A tyrosine on a beta strand, just along from a histidine and a phenylalanine, marks the site addressed here on an Imm8 family immunity protein from Bacillaceae. The binder is an antibody Fv.

Target sequence: MSLEIKDYDASGFLEIEELHNLKYEGDIEFHFYLTLTIGNKGTDSGDLFSILVMTPMANQDYSINKHEKHYLIKYGDNWETIYNSLSEIVKSCSADSWAESVRKLSKHFRWEYEGIR

Starting Fv: VH: EVQLQESGPSLVKPSQTLSLTCSVTGDSITRSWYSWIRKFPGNKLEYMGYISKSGAQFYHPSLKSRISITRDTSKNQYYLQLNSVTTEDTATYYCARRNGYYWGQGTSVTVSS VL: DIVLTQSPATLSVTPGDSVSLSCRASQSSILFLHWYQQKSHESPRLLIKYANKLLSGIPSRFSGSGSGTDFTLSINSVETEDFGMYFCQQQEFWKYTFGGGTKLEIK

Modelled complex:
């Protein structure tokens, strides 16, 4: 399979286009959930996966996360660099079957059916 | 300005399928995620599910076996089907854009014999 | 699953009073709490996102506070247009949960 991100949404933004204003230059606390539709290239469908995107300062906040799947924002990141990093992770999870691909994806993201099967 | 309007029957018999339409103006339904939310008697709200920009669906686990959300991009409409309804499905049904920033006016549906 | 408990269920006040509406979560992992208002015969509308971020166009008499498990919506000097239902809502990944609501009504 050749995995790709089909679309995404992010919590806490009135319009998704606001992500393009994101630029991390240090010394801020910031986080959001990113929900991704991930599927095989050439299909119109996929499953939902989610990840917490957060700054290092947000990651130090004990109330936020000990065990949540997350992407740690790096100095100089903007939305494009974050998206590209996540897209490379998704592509690296490609395998011969959907089941194996999901097993790899579940190491990085929370799958919508996680804990059900 | 984005506007959403629900349409469909106000009365459905038990065991039948509830079918609702959301007509969207002011935005293309392929530019955002769209959802169905219902409000029960007693003012309890429940997200039922949504359809993403690319057509992926999420459904509330309690409804997953009997719900379907679909769309027709040429009509700029998306749809709810809820199979095998019972009186517990009596509610006001809303369509909504994203995290509920834009809501339709709601349509009241009674399930009764 | 996270349960949101709103209290009181009904709050009867006179215009000009200041009030606080409570939303309590069953777990302390709430990251994104939002507040909605629904007036009679209207659809719900978003007032406050992220517990304390007031949306553009919402009067400044509304404010939100709290973290962890305890969240509060405050209305300073209630106006007649404020009567209706108030719901808290949280997002856990792609799941959305609403509280049971508080009805703000005229005394």

Numbering is sequential along each chain. Binder residues carry the prefix VH or VL, and all others belong to the target. Every structure and binding outcome here comes from prediction rather than measurement.

In the starting model, VH Trp33 lies over the strand from Asp7 to Asp9, VH Arg97 pairs with Glu15, and VL Phe32 and VL Phe93 flank Tyr33. Each candidate is made from the running best and compared with it.

## Candidate 1

What does VH Arg98Met/VL Leu31Tyr do? Computed binding goes down sharply. VH Arg98 forms a salt bridge with Asp9 and hydrogen bonds to the backbone of Ala10, Phe13 and Leu14, a role methionine cannot fill. Tyrosine adds bulk where VL Leu31 meets Ile64. No reliable pose emerges, so either mutation could be responsible.

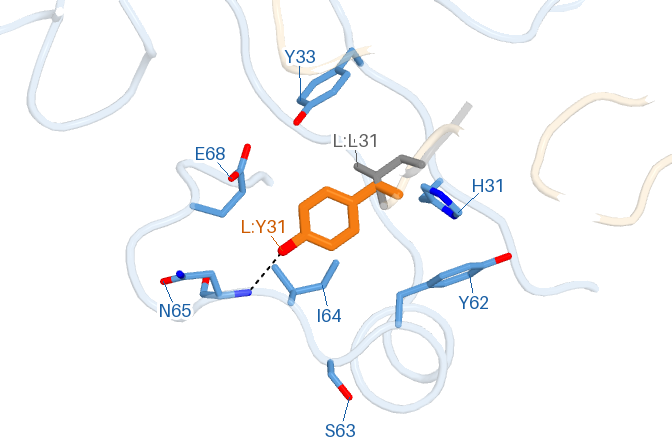
VL Leu31Tyr near His31, Tyr33 and Ile64, with the old side chain gray, the new one orange and target residues blue. The close-ups each come from a single predicted structure, whose polar contacts are dashed; the text counts only contacts that most of the models share.

## Candidate 2

How does VH Arg98Glu/VL Leu31Phe fare? It is predicted to diminish binding. Glutamate puts a negative charge where arginine pairs with Asp9, and phenylalanine brings a ring to the Ile64 contact. Repulsion is plausible, but the pose is too uncertain to confirm it.

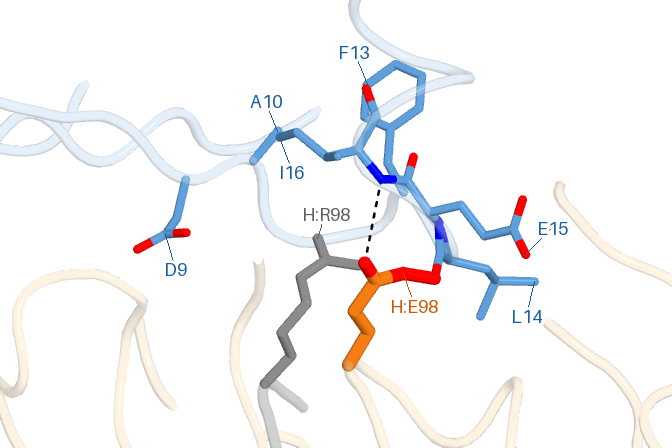
VH Arg98Glu with Asp9, Phe13, Leu14 and Glu15.

## Candidate 3

What comes of VH Ser54Ile/VL Glu92Asp? Predicted binding is improved. VH Ile54, in CDR-H2, gives up serine's side-chain hydrogen bond to Asp7 but keeps the backbone one and still rests against Lys6 and Asp7, possibly burying more surface. The shorter VL Asp92 retains the salt bridge to Arg110. Elsewhere, VL Tyr50 gains His31 and VL Leu31 leaves Ile64. Both mutations enter the running best.

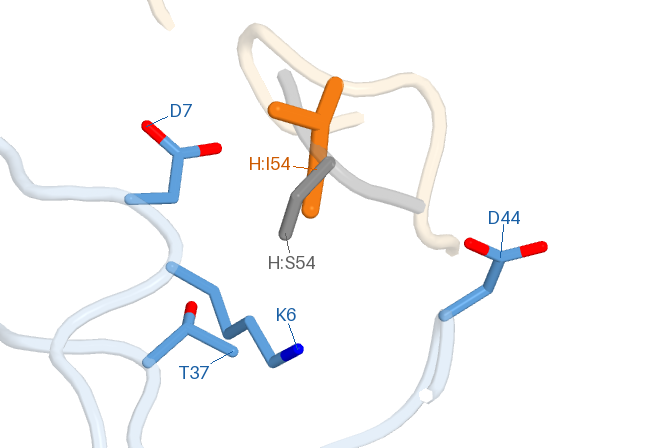
VH Ser54Ile with Lys6, Asp7, Thr37 and Asp44.

## Candidate 4

Does VL Leu31Ser/VL Phe93Val change the picture? Computed binding goes down. In the running best, VL Phe93 of CDR-L3 spreads across Tyr33, Thr35, Leu48 to Ser50, Trp111 and Glu112. Valine reaches only Tyr33, which suggests it is too small for this broad patch. VL Ser31 merely grazes His31, where leucine has no lasting contact.

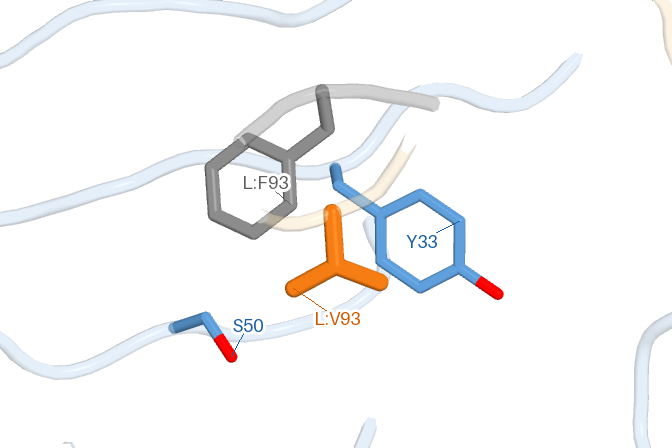
VL Phe93Val with Tyr33 and Ser50, the old binder overlaid on the new pose.

## Candidate 5

What happens with VH Trp33Ala/VL Lys49Leu? Predicted binding is essentially unchanged. Alanine gives up tryptophan's packing on Asp7 to Asp9, Thr35 and Leu48, while VL Leu49 stays against Gly12 without lysine's hydrogen bond. VL Leu31 regains Ile64, but the contacts do not explain why such losses cost so little. The running best stays.

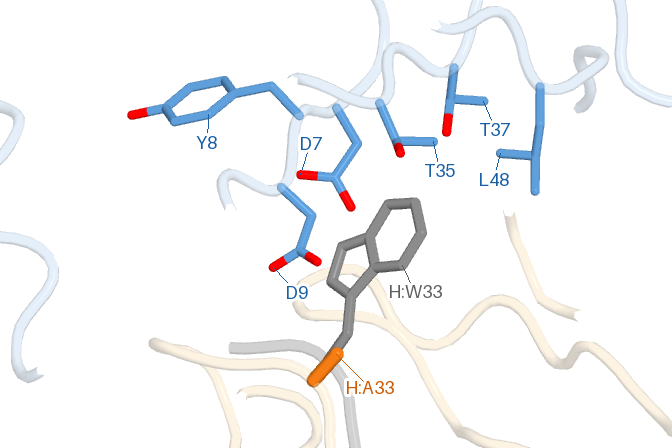
VH Trp33Ala with Asp7, Tyr8, Asp9, Thr35 and Leu48.

## Candidate 6

Where does VH Lys53Tyr/VL Phe32Ile lead? It is computed to be strongly unfavorable. VH Tyr53 keeps a hydrogen bond to the Tyr8 backbone and packs against Tyr8 and Ile16, but loses lysine's hold on Asp7. VL Ile32 keeps Tyr33 and drops Leu52. VH Trp33 also loses much of its packing and VH Asp27 nears the like-charged Glu15, so the trouble may lie on the VH side.

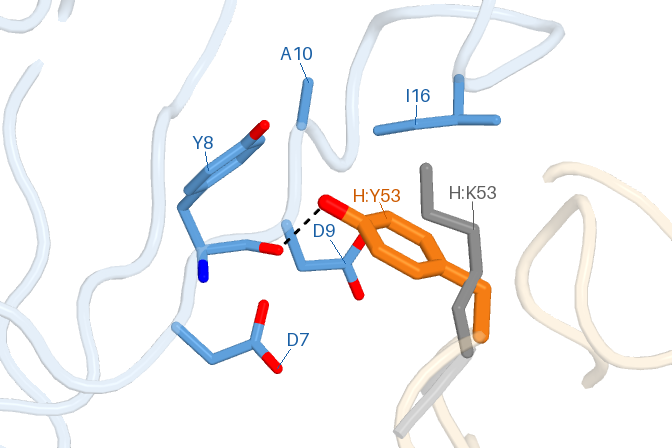
VH Lys53Tyr with Asp7, Tyr8 and Ile16, the old binder overlaid on the new pose.

## Candidate 7

What about VH Tyr102Leu/VL Lys49Glu? Predicted binding is reduced. Leucine cannot make the hydrogen bond from VH Tyr102 to Glu15. VL Glu49, in the framework, still bonds to the Gly12 backbone but no longer packs there, and its negative charge may sit poorly near this acidic loop. The pose also shifts.

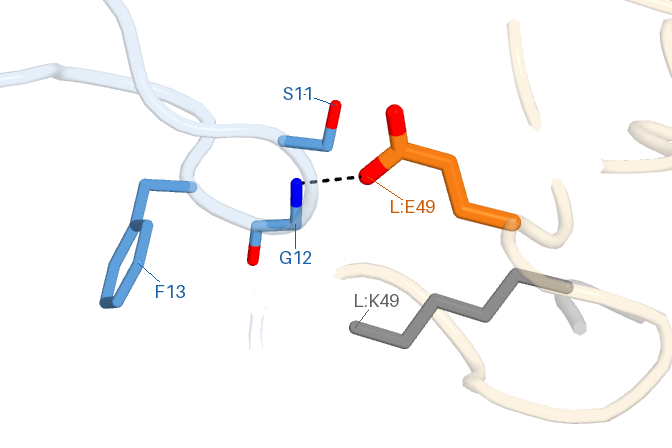
VL Lys49Glu with Ser11, Gly12 and Phe13.

## Candidate 8

How does VL Leu31Val/VL Asp92Leu compare? Computed binding drops. VL Leu92 exchanges the Arg110 salt bridge for packing on Tyr33, and VL Val31 makes no lasting contact, like the leucine before it. The Fv moves, and VL Phe32 loses Leu52, so the cost may reflect the rearrangement as much as the missing charge.

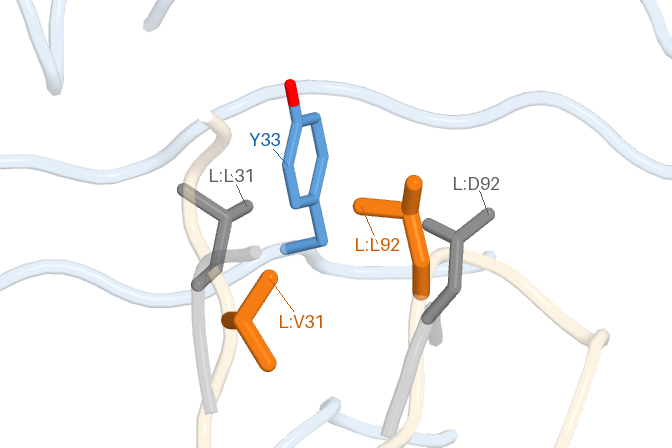
VL Asp92Leu and VL Leu31Val with Tyr33, the old binder overlaid on the new pose.

## Candidate 9

What is the effect of VH Arg31Lys/VL Phe93Leu? The pair is predicted to diminish binding. VH position 31 is peripheral: arginine has no steady partner and lysine only brushes Ile16. VL Leu93 touches Tyr33 and Arg110, a much smaller footprint than phenylalanine's. As with valine, an aliphatic side chain seems a poor substitute for the ring.

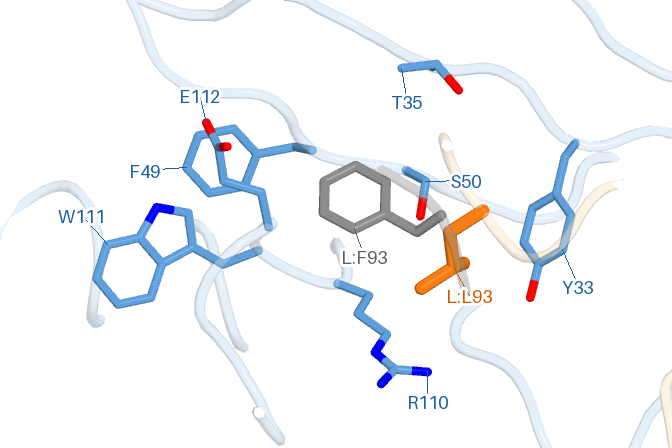
VL Phe93Leu with Tyr33, Ser50, Arg110 and Trp111.

## Candidate 10

What follows from VH Lys53Phe/VL Asp92Trp? Computed binding falls steeply. Bulky rings replace the lysine beside Asp7 and the aspartate paired with Arg110, removing a complementary charge at each spot. The model cannot place this Fv dependably, leaving the new contacts unknown.

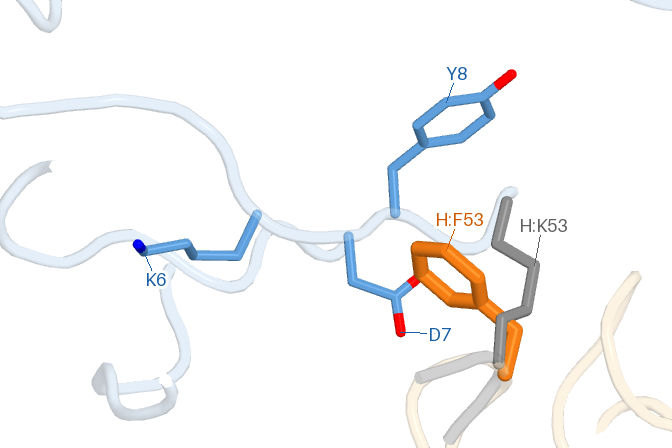
VH Lys53Phe with Lys6, Asp7 and Tyr8, the variant overlaid on the earlier pose.

## Candidate 11

How does the target receive VH Trp33Phe/VH Arg97Tyr? Predicted binding is greatly reduced. VH Tyr97 loses the salt bridge to Glu15 and finds no replacement. In a shifted pose, VH Phe33 leaves tryptophan's patch and touches Ser11. Since alanine at VH position 33 is tolerated in candidate 5, losing the arginine is the likelier cause, though unproven.

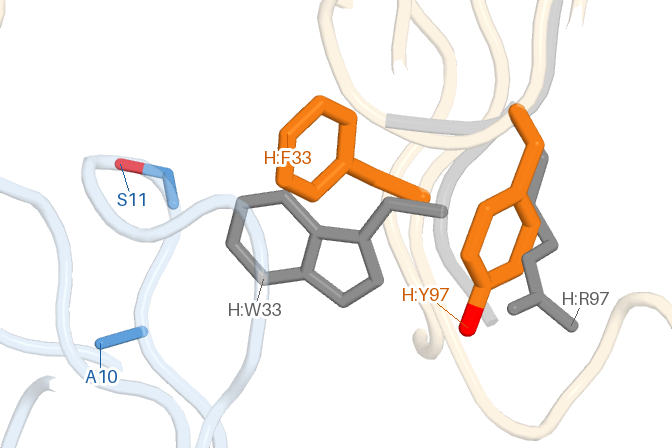
VH Trp33Phe and VH Arg97Tyr with Ala10 and Ser11, the old binder overlaid on the new pose.

## Candidate 12

What does VH Ser52Asn/VL Tyr50Gly bring? Computed binding holds about level. VH Asn52 keeps the hydrogen bond to Asp7 and adds one to Thr37, although VH Ile54 loses its Asp7 contacts. Glycine removes the bond from VL Tyr50 to Ser11 and its packing on His31. Gains and losses may cancel, and neither mutation is kept.

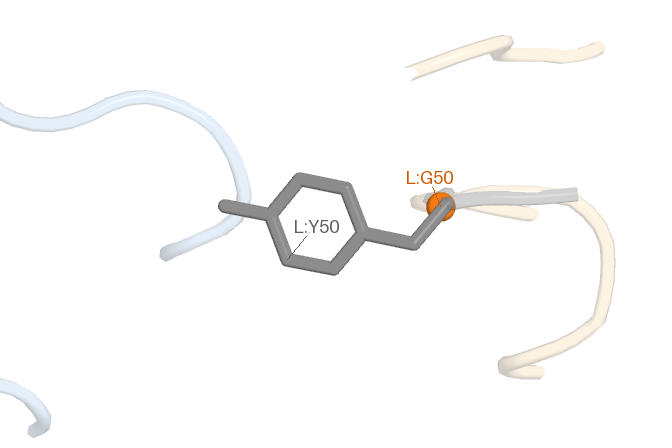
VL Tyr50Gly, the old binder overlaid on the new pose, with no target residue close enough to draw.

## Candidate 13

How does VH Lys53His/VL Phe32Arg turn out? It is computed to be highly unfavorable. Histidine is a shorter, mostly neutral replacement for the lysine by Asp7, and arginine brings charge to where VL Phe32 packs on Tyr33 and Leu52. Either could be a mismatch, and there is no trustworthy pose to decide between them.

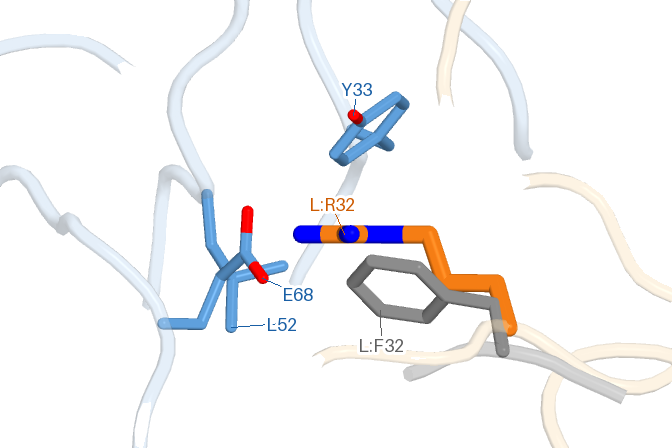
VL Phe32Arg with Tyr33, Leu52 and Glu68, the variant overlaid on the earlier pose.

## Candidate 14

What results from VH Arg98Lys/VL Trp94Lys? Computed binding goes far down. VH Lys98 makes a salt bridge to Asp9, which arginine only skims in the running best. However, VL Lys94 loses tryptophan's packing and hydrogen bond at Glu112, the pose moves, and VH Trp33 slips off Tyr8, Thr35 and Leu48. A new salt bridge apparently cannot offset this wider disruption.

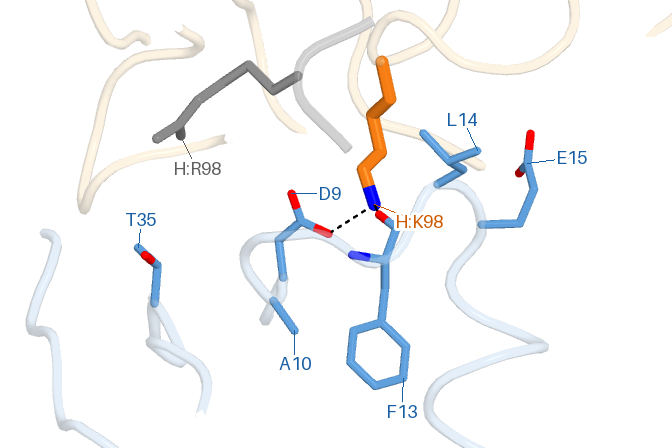
VH Arg98Lys with Asp9, Phe13 and Leu14.

## Candidate 15

What does the model make of VH Arg97Asn/VL Phe32Tyr? It predicts a large loss of binding. Asparagine is too short and uncharged to reproduce the Glu15 salt bridge, and tyrosine adds a hydroxyl at the contact with Tyr33 and Leu52. The pose is unresolved, but the result echoes the earlier replacement of VH Arg97.

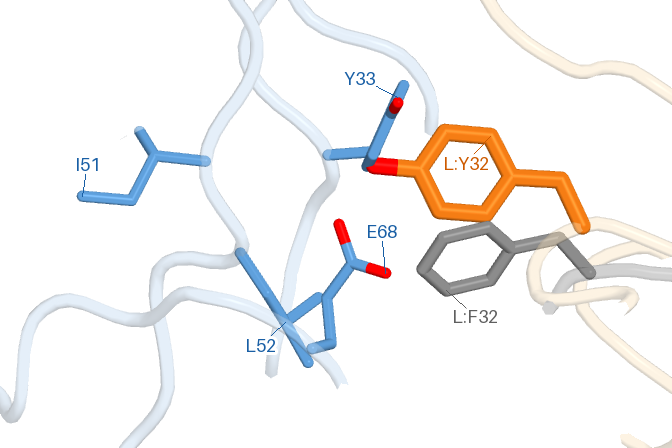
VL Phe32Tyr with Tyr33, Leu52 and Glu68, the variant overlaid on the earlier pose.

## Candidate 16

What happens with VL Phe32Ile/VL Phe93Tyr? The pair is predicted to boost binding greatly. VL Tyr93 keeps Tyr33 and Ser50, now lies against Ile51, Lys69 and Arg110, and hydrogen bonds to Glu68 and the Lys69 backbone. Its hydroxyl plausibly anchors the ring at a polar edge. VL Ile32 holds Tyr33 and yields Leu52 to VL Leu31, while VL Asp92 loses its salt bridge.

Both mutations join the running best. VL Phe32Ile also appears in candidate 6, so its partner or their combination probably makes the difference.

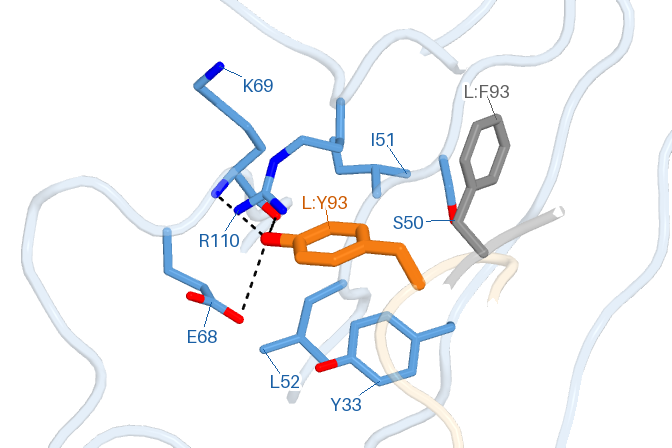
VL Phe93Tyr with Tyr33, Glu68, Lys69 and Arg110.

## Candidate 17

How does VH Ile54Lys/VL Leu31Glu fare? Predicted binding is sharply reduced. VL Leu31 now packs against Leu52, Tyr62 and Ile64, a nonpolar setting that may resist glutamate. Lysine at VH position 54 would bring positive charge close to Lys6. Both explanations remain tentative, as no convincing pose is found.

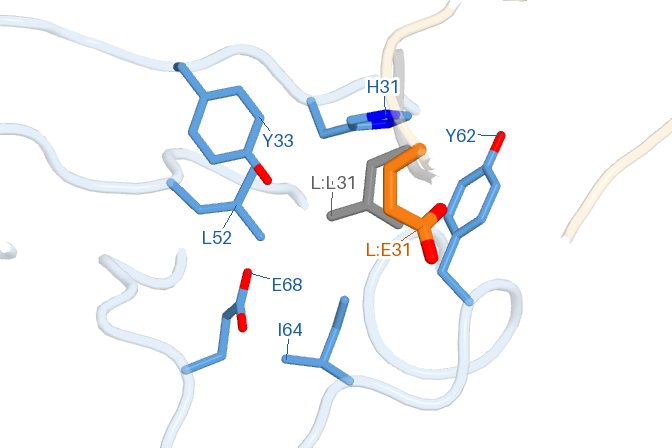
VL Leu31Glu with Leu52, Tyr62 and Ile64, the variant overlaid on the earlier pose.

## Candidate 18

What comes of VL Leu31Gln/VL Trp94Phe? Computed binding goes up. The neutral VL Gln31 keeps the backbone hydrogen bond to His31 and the packing on Leu52 and Ile64, trading Tyr62 for Tyr33. VL Phe94 retains tryptophan's contacts with Ser50 and Arg110 to Glu112 and adds Thr35, Leu48 and Phe49, suggesting the smaller ring seats more snugly. VL Lys49 also gains a salt bridge to Glu18. Both mutations are carried forward, and they share the credit.

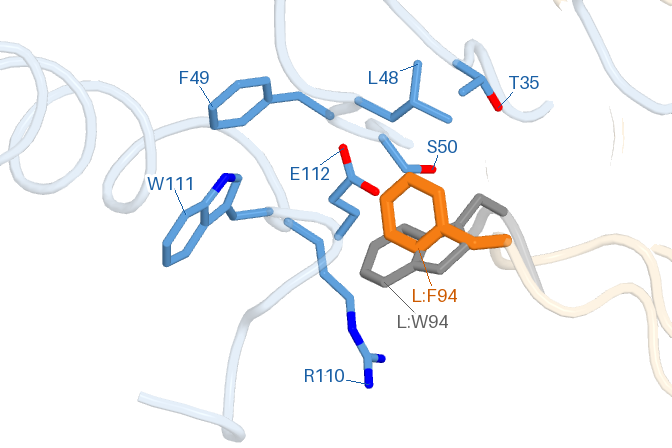
VL Trp94Phe with Thr35, Leu48, Phe49, Ser50 and Trp111.

## What the target favors

Candidate 18 is the best overall, with a confidently modelled interface and predicted binding far above the start. It carries VH Ser54Ile and VL Leu31Gln/Phe32Ile/Glu92Asp/Phe93Tyr/Trp94Phe.

Final Fv: VH: EVQLQESGPSLVKPSQTLSLTCSVTGDSITRSWYSWIRKFPGNKLEYMGYISKIGAQFYHPSLKSRISITRDTSKNQYYLQLNSVTTEDTATYYCARRNGYYWGQGTSVTVSS VL: DIVLTQSPATLSVTPGDSVSLSCRASQSSIQILHWYQQKSHESPRLLIKYANKLLSGIPSRFSGSGSGTDFTLSINSVETEDFGMYFCQQQDYFKYTFGGGTKLEIK

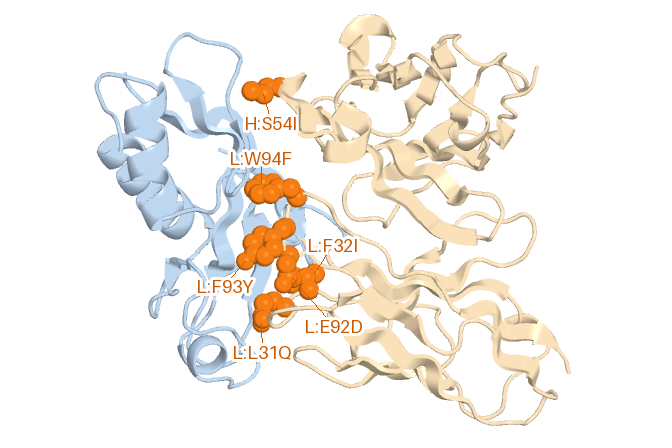
The final complex, target pale blue and binder pale orange, with side chains that differ from the start as orange spheres.

The predictions favor aromatic rings in CDR-L3: tyrosine at VL 93, lying on Tyr33 and bonding to Glu68, and phenylalanine at VL 94, covering the patch around Leu48 and Trp111. Beside them, uncharged VL Gln31 and VL Ile32 pack on Tyr33. The acidic residues appear to suit positive partners, with VH Arg97 at Glu15, VH Arg98 at Asp9 and VH Lys53 near Asp7, next to a nonpolar VH Ile54. VH Trp33 and VL Tyr50 make visible contacts, yet each can be replaced in one pairing at little computed cost.

Because mutations come in pairs, the warnings are inferences. The predictions argue against replacing either VH arginine, putting a ring at VH 53, shrinking VL 93 to an aliphatic side chain, or adding charge at VH 54 or at VL 31, 32 or 94.